Scientist: An arginine on one helix marks this site, beside a run of alanines and an exposed strand. The target is a lysozyme from Oscillospiraceae, possibly just one domain of it.

Target sequence: MDVLLENGDIVCGRDGTPVMIGGARELAQRAAIRLAVRRGSLPHDPSFGSELYRLPAAGGQAARDERALAYARRALAPLPQARVAAARSEWDAQNSRLAVRVTLDLGGEQAGLEVRI

Starting nanobody: QLQLVESGGGLVQPGGSLRLSCEASGFTFSTSNMGWYRQAPGKQRELVAFIYSSGSIKYADSVKGRFTISRDNAKNTVYLQMNSLRPEDTAIYYCAKVVTMYGRDVTVTIHYWGKGTPVTVSS

In silico complex, binder last:
Amino acid sequence: MDVLLENGDIVCGRDGTPVMIGGARELAQRAAIRLAVRRGSLPHDPSFGSELYRLPAAGGQAARDERALAYARRALAPLPQARVAAARSEWDAQNSRLAVRVTLDLGGEQAGLEVRI
Amino acid sequence: QLQLVESGGGLVQPGGSLRLSCEASGFTFSTSNMGWYRQAPGKQRELVAFIYSSGSIKYADSVKGRFTISRDNAKNTVYLQMNSLRPEDTAIYYCAKVVTMYGRDVTVTIHYWGKGTPVTVSS
Repeated sequence: MDVLLENGDIVCGRDGTPVMIGGARELAQRAAIRLAVRRGSLPHDPSFGSELYRLPAAGGQAARDERALAYARRALAPLPQARVAAARSEWDAQNSRLAVRVTLDLGGEQAGLEVRI
Repeated sequence: QLQLVESGGGLVQPGGSLRLSCEASGFTFSTSNMGWYRQAPGKQRELVAFIYSSGSIKYADSVKGRFTISRDNAKNTVYLQMNSLRPEDTAIYYCAKVVTMYGRDVTVTIHYWGKGTPVTVSS
């Protein structure tokens, strides 16, 4: 189980009931965790997480963005209040990192998530 | 519930000034990192100025010396003073609360966007 830090603080959230963070802030944080955790890495919940780590460095930008959108939507399907409006990807060949930027619609509010893999 | 409300945009002549305000609610403002971003038509949204909860500040190179970001924790408000405005500063300006989460092999950044306030710089 990977633990995410918020502004340098540890954020624990494996049981789906994190510390009382309400509304769109909680929803965006829950979405961020589902995008960051690798699908299949939790033995008791193997469908939790995303396949973003499987996105290829090679290939066309448009095809990678389309796959990123599909993977993000699958990962967030259990969280229907967090609709995925868009996904974009950018490969940094110098650092061998993929940045995936997901736009979320949170019931009239918007959030942007950037996952760097 | 988290809300960010920008104001202060408008039409201004080149060389003029505007002051943008972003009033925040629904979260602890004094411990939050905040930023101003802008998006011109056909372009990606870009950072203009960033202010950490510590008071540390970063600016985009294109605005250094002309724009000043500040915060007032008593009023839950972040400001962007824009001086010496140029036509290329024309954009929709967005306030954002920015949260970064660090995992073992991954970094996630969350931007909570405001609605934006348009700024037009033209003669």

How do they meet?

Colleague: All structures and outcomes here are predictions, and none is a measurement. Numbering runs sequentially along each chain, without an antibody scheme. In the nanobody's CDR3 loop, T107, T109 and H111 pair backbones with target R116, E114 and G112, as T100 does with target N7. Nanobody V106, V108 and I110 cover nonpolar surface, and its Y112 rests against that arginine, target R25.

Scientist: The first round changes the nanobody by M101→S and I110→L. What happens?

Colleague: It ranks worse. I110 nestles among target A28, A32 and L113, while M101 grazes target Q29 and A32. The variant has no reliable placement, so lost shape complementarity is only an inference.

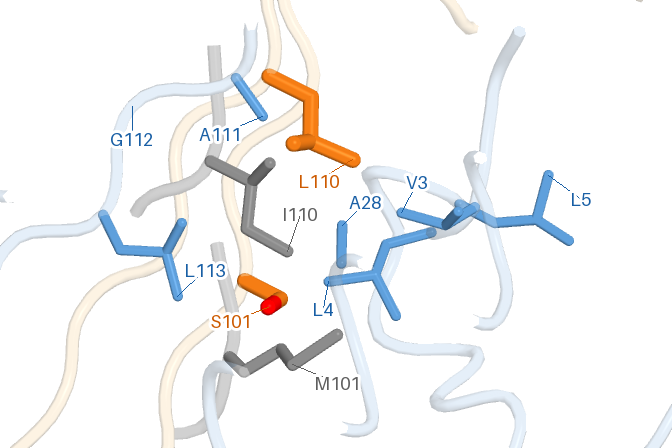
I110→L and M101→S near target L5, A28 and L113, with old side chains gray, new ones orange and target residues blue. Each close-up shows one of several predicted models, with close polar atoms joined by dashes; only those that persist from model to model count as bonds in the text.

Scientist: What about T100→Q, M101→Y and T107→R?

Colleague: That is computed to be strongly unfavorable. Both threonines make backbone hydrogen bonds, to target N7 and R116, and the variant finds no convincing pose. Three larger side chains may be hard to accommodate together.

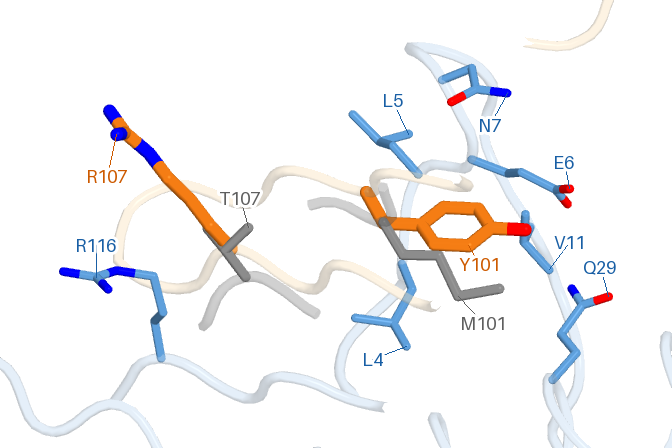
M101→Y and T107→R, overlaid on the parent's pose, near target L5, Q29 and R116.

Scientist: And Y102→L with R104→K?

Colleague: The pair underperforms in silico. Neither original residue touches the target consistently, and the variant's position is uncertain, so contacts don't explain it.

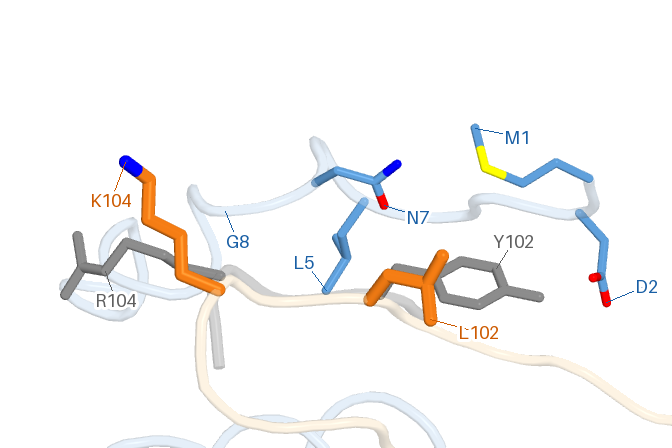
Y102→L and R104→K near target D2, L5 and N7.

Scientist: How do G26→D and T100→S fare?

Colleague: They are predicted to diminish binding. G26, in CDR1, brushes target R25, so an aspartate might seem attractive there. But no dependable pose supports a salt bridge, or shows whether serine keeps the bonds to target N7.

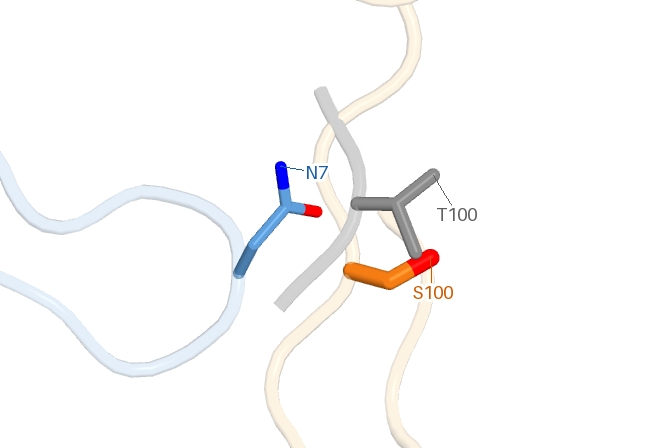
T100→S beside target N7.

Scientist: What follows from F27→D, M101→D and Y102→L?

Colleague: The modelled interface deteriorates. F27 lightly touches target R25, M101 skims the helix, and the variant cannot be placed with confidence. Trading nonpolar groups for charges may be costly if they must shed water.

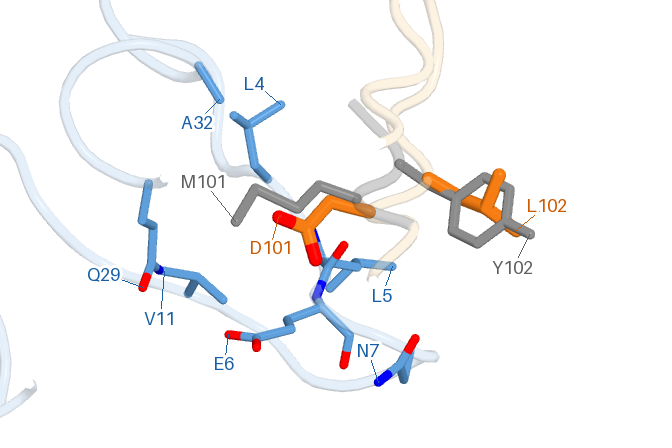
M101→D and Y102→L, overlaid on the parent's pose, near target L5, E6 and Q29.

Scientist: And V106→A with V108→E?

Colleague: This round ranks far worse. V106 lies against target A36, and V108 against target A32 and V115. No clear pose emerges, plausibly because alanine covers less surface and glutamate brings charge into a hydrophobic patch.

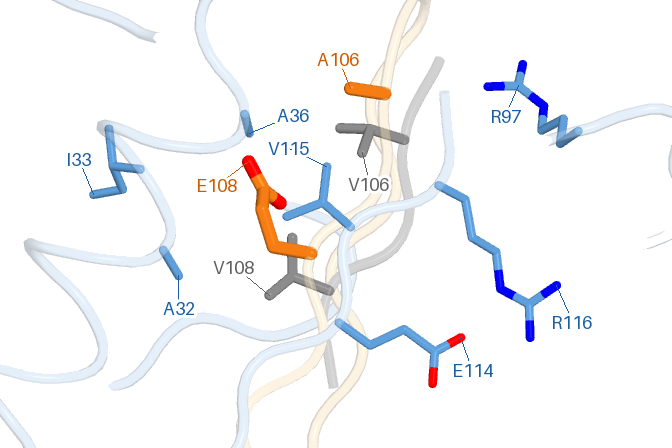
V106→A and V108→E near target A32, A36 and V115.

Scientist: What do R104→A, T107→H and Y112→N do?

Colleague: They are computed to be unfavorable. Y112 covers target R25 and A28 and hydrogen-bonds to that arginine's backbone. Asparagine probably lacks the reach, though with three changes and an unresolved pose, the cause stays open.

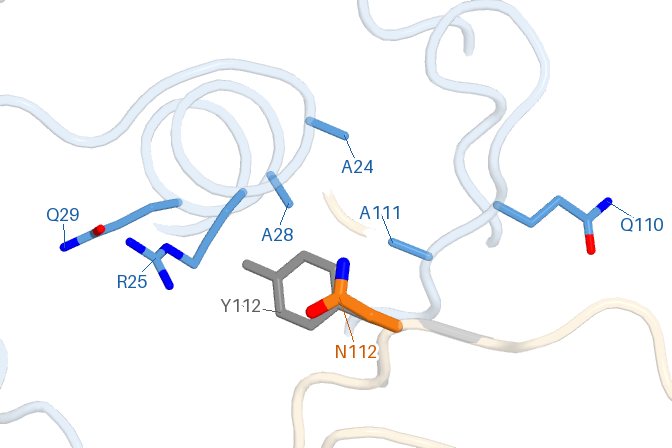
Y112→N, overlaid on the parent's pose, near target R25 and A28.

Scientist: Where do T100→D and M101→L land?

Colleague: They rank worse than the starting design. T100 holds target N7 through backbone bonds, and M101 sits at the edge of target Q29 and A32. The variant's placement is too uncertain to say what becomes of either contact.

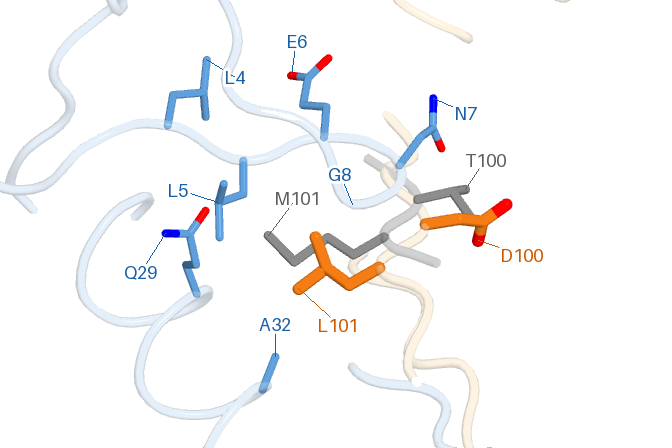
T100→D and M101→L near target L5, N7 and Q29.

Scientist: How about D105→Y and H111→F?

Colleague: The modelled interface improves, and this replaces the starting design as the parent sequence. F111 keeps histidine's backbone bond and packing with target G112. Y105 still only grazes target R116 and I117, now also target D2. Elsewhere, nanobody I110 gains contact with target Q29, while framework W113 loses target Q110. Less polar side chains may suit these spots, but neither change can be credited alone.

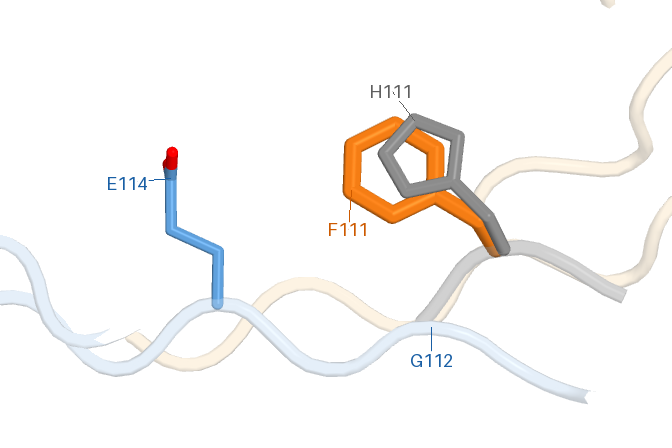
H111→F near target G112 and E114.

Scientist: What do T100→D and M101→L do on this parent sequence?

Colleague: They underperform in silico again. D100 keeps the backbone pairing with target N7 and adds another hydrogen bond to it. But methionine here lies against target L4, L5 and Q29, whereas leucine touches target L4 and E6. The lost packing may outweigh the extra bond.

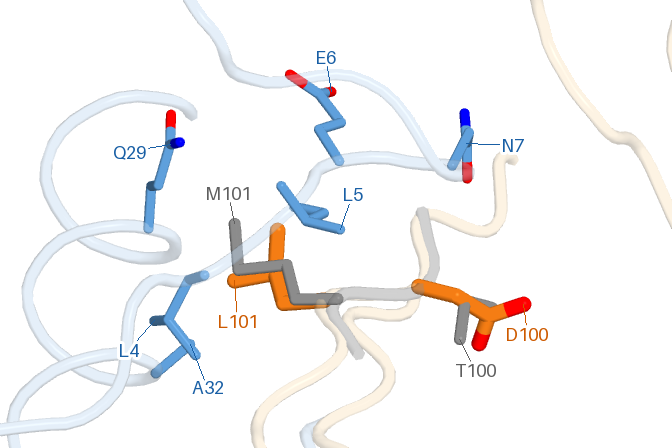
T100→D and M101→L near target L4, E6 and N7.

Scientist: And Y102→S with V106→I?

Colleague: That pair is predicted to diminish binding sharply. In the parent sequence, Y102 pairs backbones with target L5, and V106 meets target A36. The variant has no trustworthy pose. Isoleucine might crowd the helix, or serine might alter the loop's shape.

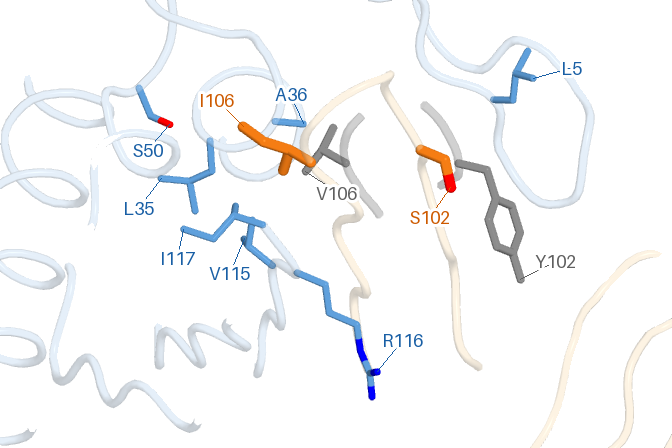
Y102→S and V106→I near target L5, L35 and A36.

Scientist: What comes of M101→L with T109→K?

Colleague: The ranking is essentially unchanged, so the parent sequence stays. Of methionine's three partners, leucine retains only target L5. K109 preserves the backbone bond with target E114, and nanobody Q1 gains a hydrogen bond to target E109. Gains and losses may cancel.

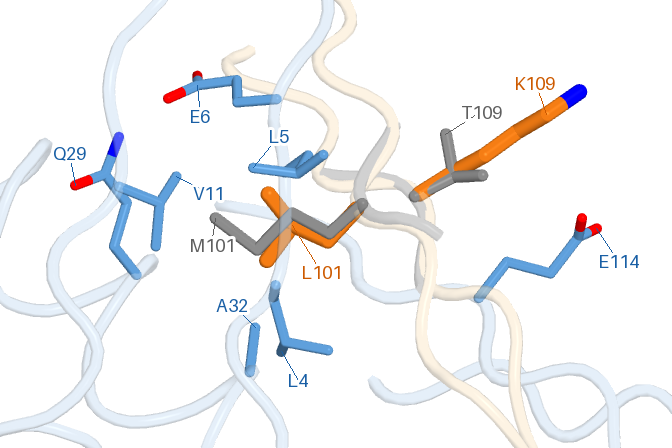
M101→L and T109→K near target L5, Q29 and E114.

Scientist: How do Y102→G, T107→G and T109→K compare?

Colleague: They rank better, and all three enter the parent sequence. G107 and K109 keep the backbone bonds with target R116 and E114. G102 gives up tyrosine's bond with target L5 and just brushes target N7 and G8. Nanobody M101 gains a backbone bond with target G8, and both it and Y105 now reach target I33. In exchange, M101, V106 and V108 lose target L4, A36 and A32, respectively. Glycine's flexibility may let the loop settle differently, though no single change is isolated.

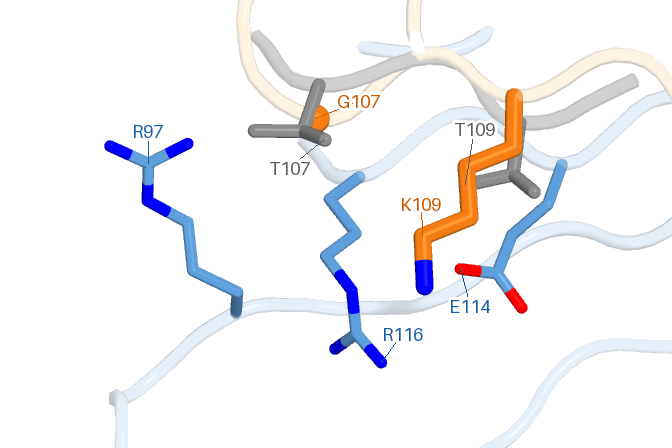
T107→G and T109→K near target R97, E114 and R116.

Scientist: What about G103→N, Y105→T and V108→K?

Colleague: The modelled interface deteriorates badly. G103 skims target G8, Y105 covers target I33, and V108 rests on target V115, but the variant cannot be reliably placed. As with glutamate earlier, a charge at 108 probably suits that nonpolar surface poorly, although both came with other changes.

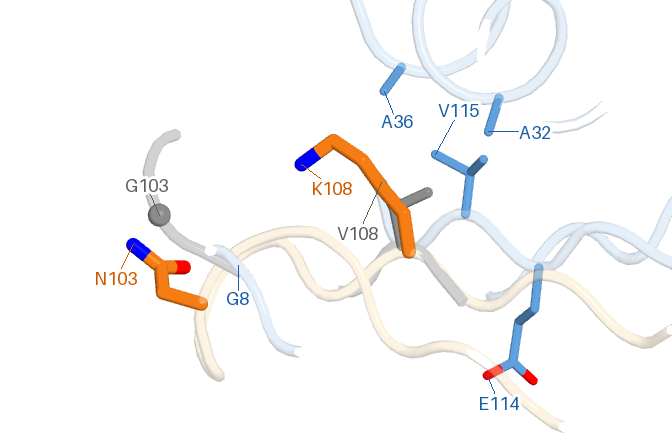
V108→K and G103→N near target G8, A32 and V115.

Scientist: And T100→D with M101→L on the current parent sequence?

Colleague: Here they are predicted to boost binding, and both are carried forward. D100 maintains the backbone pairing with target N7. L101 loses methionine's contact with target I33, but keeps target L5 and the bond with target G8, and adds a backbone bond with target N7. This pair ranks worse on both earlier parents, so its benefit probably depends on the rearranged loop.

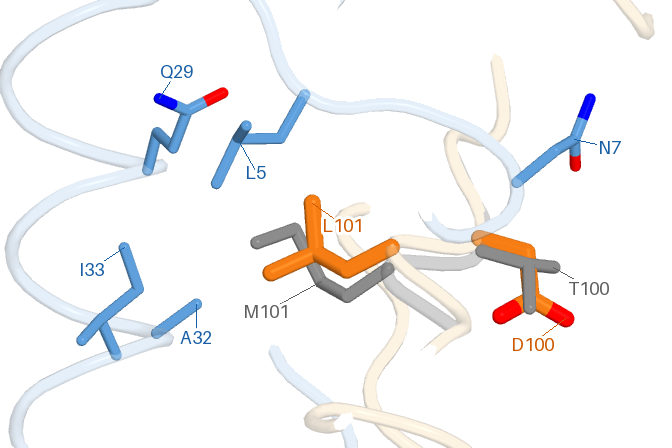
T100→D and M101→L near target L5, N7 and I33.

Scientist: What happens with Y105→D and K109→T?

Colleague: Restoring those starting residues is computed to be unfavorable. D105 trades tyrosine's packing against target I33 for a backbone hydrogen bond to target R97. T109 still pairs with target E114 and adds a hydrogen bond to target R116, which also forms a salt bridge with nanobody D100. Nanobody V108 gains target A36, but L101 loses its bond with target N7, and W113 leaves target A111. The new polar contacts apparently don't repay those losses.

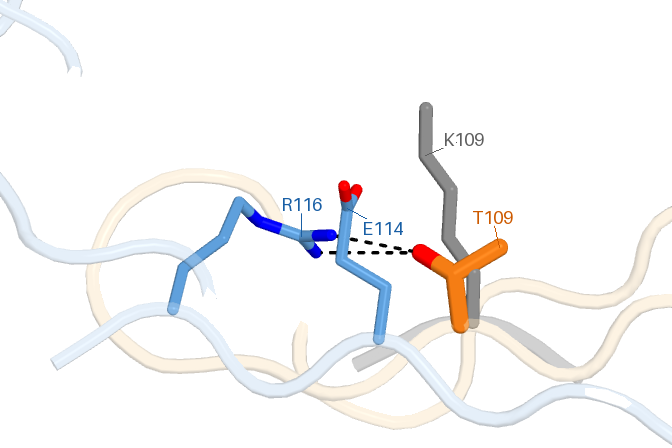
K109→T near target E114 and R116.

Scientist: Which design ranks best overall?

Colleague: The one carrying T100→D, M101→L, Y102→G, D105→Y, T107→G, T109→K and H111→F. It ranks far better than the start, with moderate confidence in its predicted interface.

Final nanobody: QLQLVESGGGLVQPGGSLRLSCEASGFTFSTSNMGWYRQAPGKQRELVAFIYSSGSIKYADSVKGRFTISRDNAKNTVYLQMNSLRPEDTAIYYCAKVVDLGGRYVGVKIFYWGKGTPVTVSS

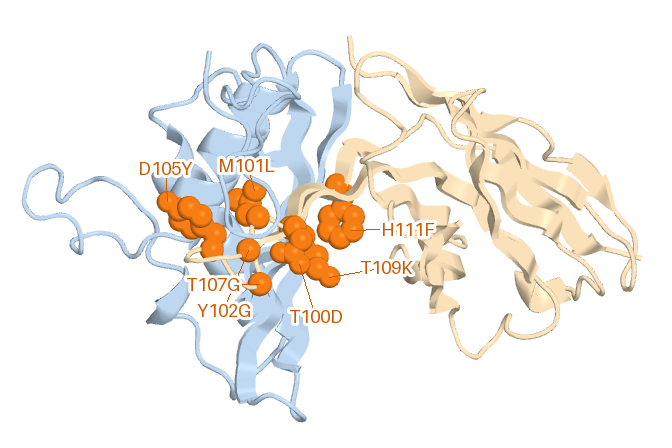
The final complex, with the target pale blue, the nanobody pale orange and side chains that differ from the start as orange spheres.

Scientist: So what does this target want from a binder?

Colleague: The predictions favor a CDR3 that pairs backbones in two places: positions 107, 109 and 111 along target R116, E114 and G112, and positions 100 and 101 at target N7 and G8. Side chains there can vary with context, as D100 and L101 help only once G102, G107 and K109 are present.

They also favor hydrophobic side chains, with nanobody L101 on target L5, V108 on target V115, and I110 among target A28, Q29, A32 and L113. Aromatic rings complete the surface: Y105 on target I33, F111 on target G112, Y112 across target R25 and A28, and W113 on target A111.

They disfavor combinations that put charge at 108, shrink the rings at 105 or 112, or place aspartate in CDR1 near target R25. Since every round combines changes, these preferences remain inferences.